User: Which surface of the bacterial DNA-deoxyinosine glycosylase does this nanobody cover?

Target: MSRTGPCRGRRSTGSGSPRKDRPGHAAGKSEGFPWVATADAQVLVLGSMPGQASLVATEYYAHPRNVFWEIMGALFGVGREIDYVERLRRLSEAGIALWDVAHRCHRPGSLDAAIDRTSVEPNDFAALFRAAPQLHTVCFNGGTARDLYRRLVLPTDPAEGRVLAYHLLPSTSPAHAALDFSTKLIRWRVVQAALEGAPGDP

Starting binder: QLQLVESGGGLVQAGGSLRLSCTASGSYLFMGWFRQGPGKEREFVASISWRGRFIYYVDSVKGRFTISRDNAKNTLYLQMNSLKSEDTAVYYCAAVTSWDLEVLIHWGKGTRVTVSS

Model: It covers a mostly helical patch near the target's C-terminus, with a neighbouring strand and the tail. All structures and outcomes here are computed, and none has been measured. Numbering runs sequentially along each chain, not by an antibody scheme.

User: The binder's Ile105 rests against target Ile186 and Arg187. True or false: I105Q would favor binding over the start.

Model: False; it is predicted to disfavor binding. No reliable pose emerges, but a polar amide probably suits this greasy spot poorly.

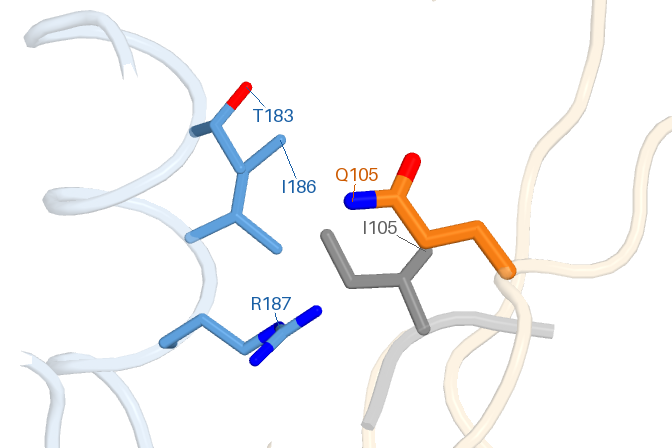
I105Q, with the old side chain gray, the new one orange, and target Thr183, Ile186 and Arg187 blue. Here and below, any dashes link polar atoms that lie close in one sampled model; the description keeps to bonds found in a majority of the models.

User: How does I105R, at the same isoleucine, look for binding?

Model: Poor; predicted binding deteriorates. The placement is uncertain, though a positive charge beside target Arg187 may be unwelcome.

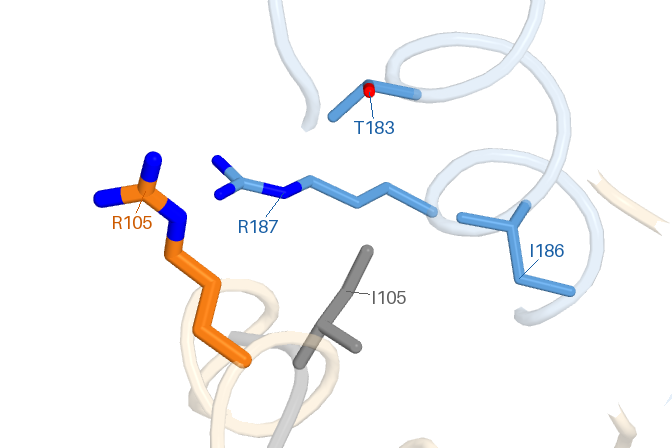
I105R laid onto the earlier pose, with target Thr183, Ile186 and Arg187.

User: The binder's Arg51 lies against target Glu196 and hydrogen-bonds to the backbone there and at Asp201 and Pro202. If R51V were built, would it beat the start?

Model: Probably not; it is expected to fall short. There is no dependable pose, but valine presumably cannot reach or bond with the target's tail.

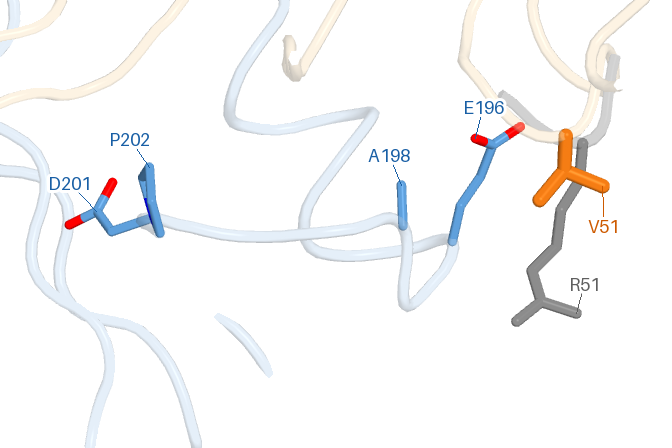
R51V beside target Glu196, Ala198, Asp201 and Pro202.

User: The binder's Ser49 hydrogen-bonds to target Glu196. Does S49T compromise binding?

Model: No, it is a large predicted improvement and becomes the best design so far. Threonine keeps that bond and adds contact with target Ala193, probably because its methyl group fills a small gap. Elsewhere, binder Glu102 gains a salt bridge to target Arg146, while binder Ile105 loses contact with target Ile186.

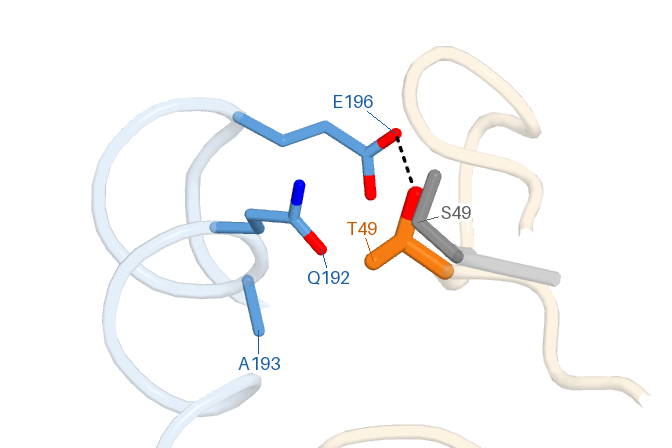
S49T beside target Gln192, Ala193 and Glu196.

User: In that design, binder Ser47 only grazes target Ile186 and Arg189. Does S47D reduce binding?

Model: Yes, it reduces predicted binding, even though aspartate meets target Arg189 in a salt bridge. The contacts don't explain the loss; stripping water from the charge may cost more than the pairing repays.

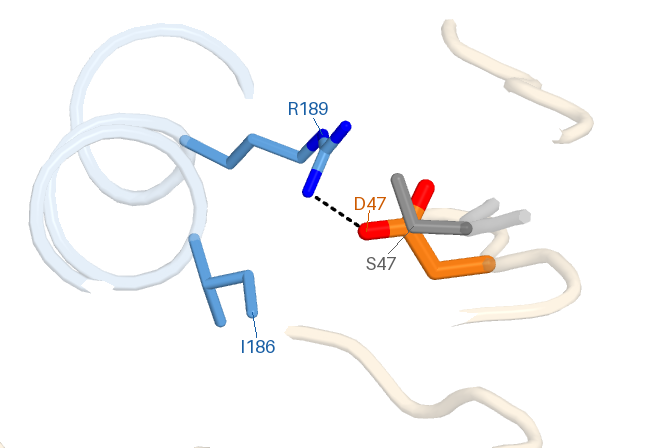
S47D beside target Ile186 and Arg189.

User: Binder Arg51 now bonds to target Glu196 and Asp201. Is my colleague right that R51K binds more poorly than the best design so far?

Model: No, computed binding is comparable, and arginine stays. Lysine loses the bond to target Asp201 but holds Glu196. Given the valine result, a long, positive side chain seems to be what counts.

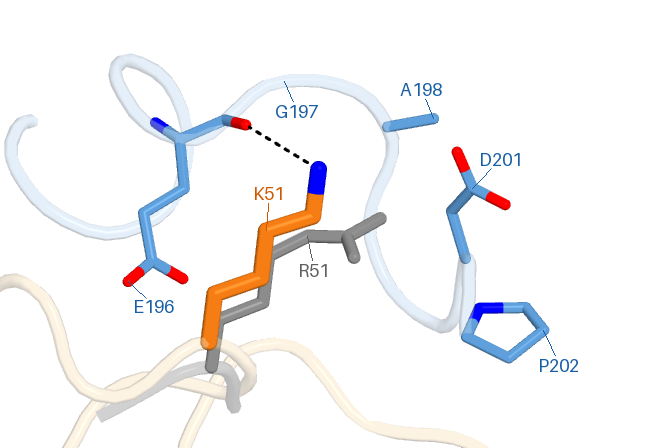
R51K near target Glu196, Asp201 and Pro202.

User: Binder Phe54 lies across target Gln192 and Glu196. True or false: F54L would favor binding.

Model: False; it is predicted to disfavor binding strongly. No trustworthy pose results, but leucine may be unable to replace a flat ring against the helix.

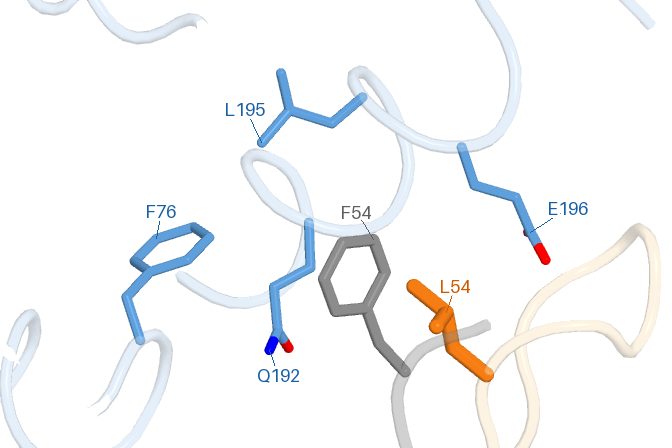
F54L among target Phe76, Gln192, Leu195 and Glu196.

User: Binder Thr49 touches target Ala193 and bonds to Glu196. How does T49R look?

Model: Very poor; modelled binding deteriorates sharply. The binder finds no convincing position, probably because arginine is too large for the space threonine fills.

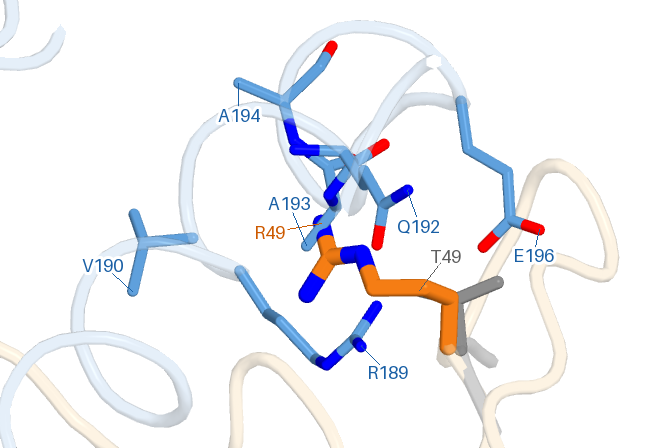
T49R laid onto the earlier pose, near target Arg189, Gln192, Ala193 and Glu196.

User: Binder Leu29 leans on target Val190. Assuming L29N were built, would it beat the best design so far?

Model: Probably not; it is predicted to fall far short. Its contacts are uncertain, but a shorter, polar side chain likely forfeits the hydrophobic pairing.

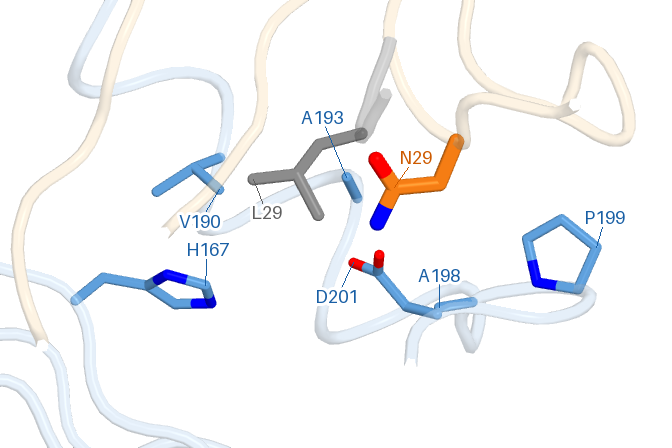
L29N near target His167, Val190, Ala193 and Pro199.

User: Does F54P, replacing the binder's ring over target Gln192 and Glu196, compromise binding?

Model: Yes, severely, in the prediction. Proline makes no lasting contact with the target, and despite some gains elsewhere, binder Trp50 and Arg51 lose backbone hydrogen bonds to target Glu196. As with leucine, the missing ring probably matters, and proline may also distort the loop.

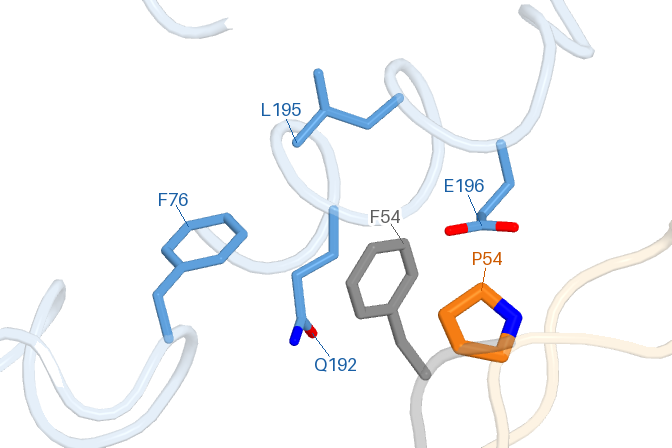
F54P among target Phe76, Gln192, Leu195 and Glu196.

User: Binder Phe30 sits against target Ile186, Arg189 and Val190. Does F30V reduce binding?

Model: No, it greatly increases predicted binding, and joins S49T in the best design so far. Valine touches the same three residues. Binder Leu29 now reaches target Ala193, and binder Phe34 reaches target Ser182 and Thr183, though a few contacts go, including the salt bridge to target Arg146. The smaller side chain may let the binder settle more snugly on the helix.

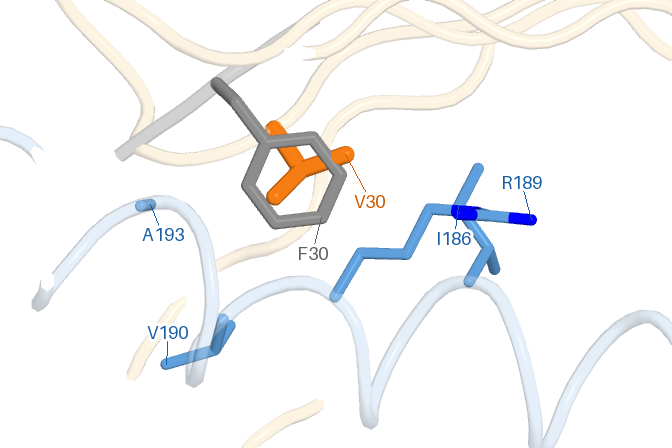
F30V beside target Ile186, Arg189, Val190 and Ala193.

User: Binder Ile105 now touches target Thr183, Ile186 and Arg187. My colleague thinks I105W binds more poorly than this new design. Is that true?

Model: Yes, predicted binding is far weaker. Of those three, tryptophan keeps only Ile186, and binder Val30 loses target Ile186 and Arg189. The bulky ring probably pushes its neighbours out of place.

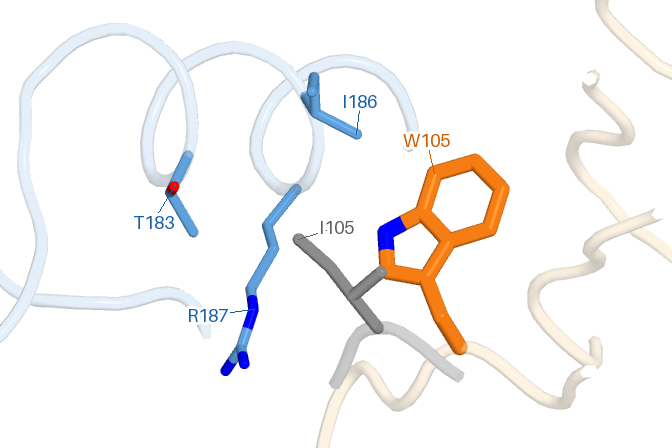
I105W beside target Thr183, Ile186 and Arg187.

User: Binder Thr49 now contacts target Gln192 and Ala193 while bonding to Glu196. True or false: T49G would favor binding.

Model: False; it is expected to disfavor binding heavily. Glycine only brushes target Glu196, and binder Gly52 loses its backbone bond to that residue. Threonine likely both fills the gap and steadies the loop.

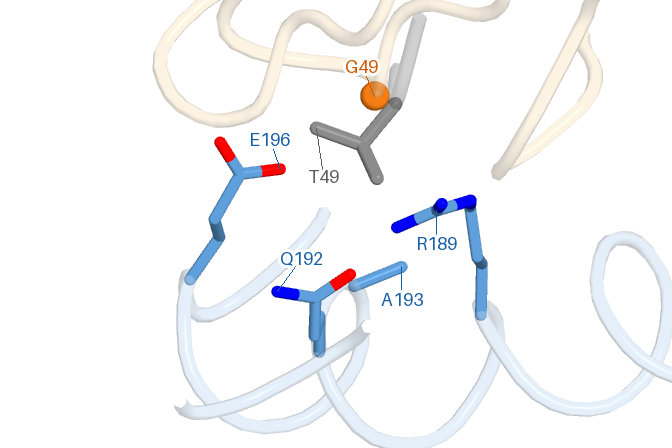
T49G beside target Arg189, Gln192, Ala193 and Glu196.

User: Binder Leu101 touches target Tyr166 and shares a backbone hydrogen bond with target Leu168. How does L101G look?

Model: Promising: predicted binding improves, so this mutation is carried forward too. Glycine gives up target Tyr166 but keeps the backbone bond. Among other gains and losses, binder Glu102 regains its salt bridge to target Arg146, and binder Ser98 settles against target His167. Added flexibility may help the loop fit the strand.

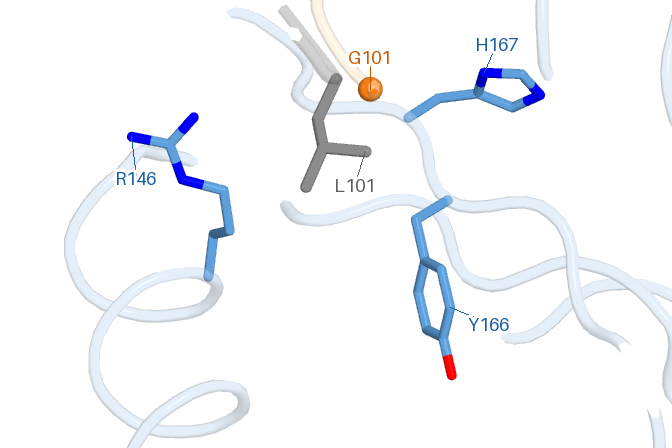
L101G near target Arg146, Tyr166 and His167.

User: Binder Arg53 lies against target Glu196 and bonds to it through its own backbone. Would R53S, if built, beat the best design so far?

Model: Probably not; they are predicted to be even, so arginine stays. Serine keeps both contacts and adds a hydrogen bond to target Glu196, while binder Trp50 loses one. The backbone seems to matter most here.

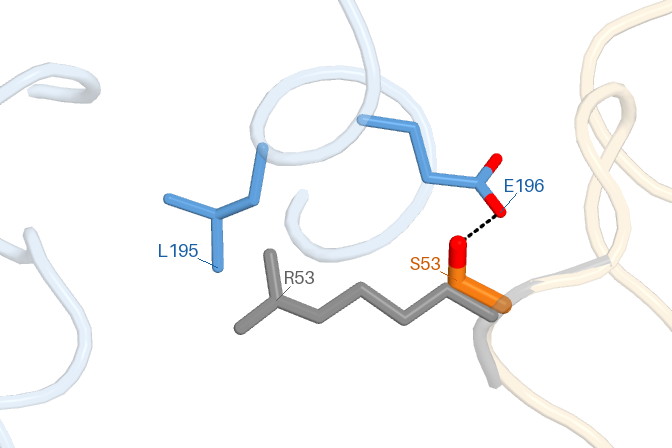
R53S beside target Leu195 and Glu196.

User: Binder Glu102 has that salt bridge with target Arg146. Does E102F compromise binding?

Model: No, its computed binding matches the best design so far, which keeps glutamate. Phenylalanine rests on target Arg146 and Leu168, apparently trading the charge pair for packing of similar worth.

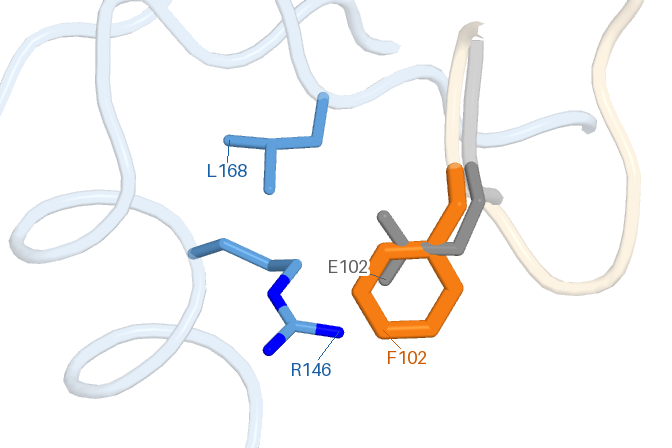
E102F beside target Arg146 and Leu168.

User: With L101G in place, binder Thr49 still contacts target Gln192, Ala193 and Glu196. Does T49G reduce binding in this setting?

Model: Yes, it reduces predicted binding, and threonine stays. Glycine again hardly reaches target Glu196, and binder Leu29 loses target Ala193. The missing packing and hydrogen bond are the likely cause.

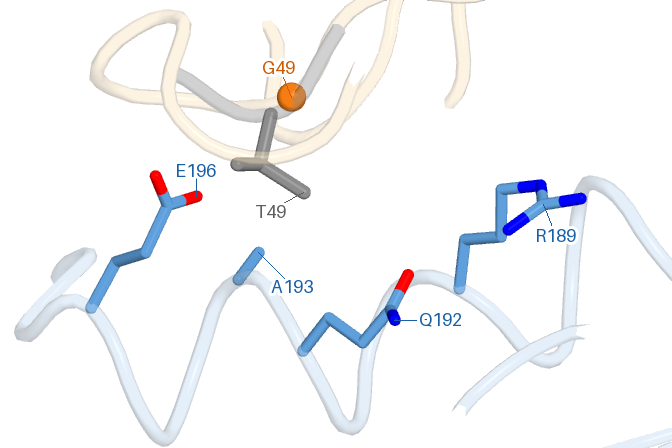
T49G in the L101G background, beside target Arg189, Gln192, Ala193 and Glu196.

User: Which design is best overall?

Model: The one carrying F30V, S49T and L101G. It is predicted to bind far better than the start, with a confidently modelled interface.

Its sequence: QLQLVESGGGLVQAGGSLRLSCTASGSYLVMGWFRQGPGKEREFVASITWRGRFIYYVDSVKGRFTISRDNAKNTLYLQMNSLKSEDTAVYYCAAVTSWDGEVLIHWGKGTRVTVSS

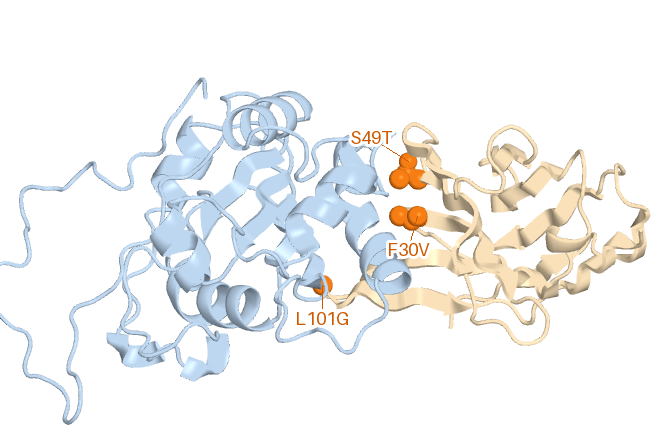
The final complex, target pale blue and binder pale orange, with side chains that differ from the start as orange spheres.

User: What does this target want from a binder?

Model: Along the target helix from Thr183 to Ala193, the predictions favor modestly sized hydrophobic side chains: the binder's Leu29, Val30 and Ile105. Around target Glu196, they favor a binder loop rich in backbone hydrogen bonds, with threonine at 49, a long positive residue at 51 and phenylalanine at 54. At the target's strand, binder glycine at 101 suffices to bond with target Leu168. Binder positions 53 and 102 look more tolerant, accepting serine and phenylalanine respectively.

In the binder, the predictions argue against polar residues at 29 or 105, large rings at 30 or 105, aspartate at 47, glycine or arginine at 49, valine at 51, and losing the ring at 54.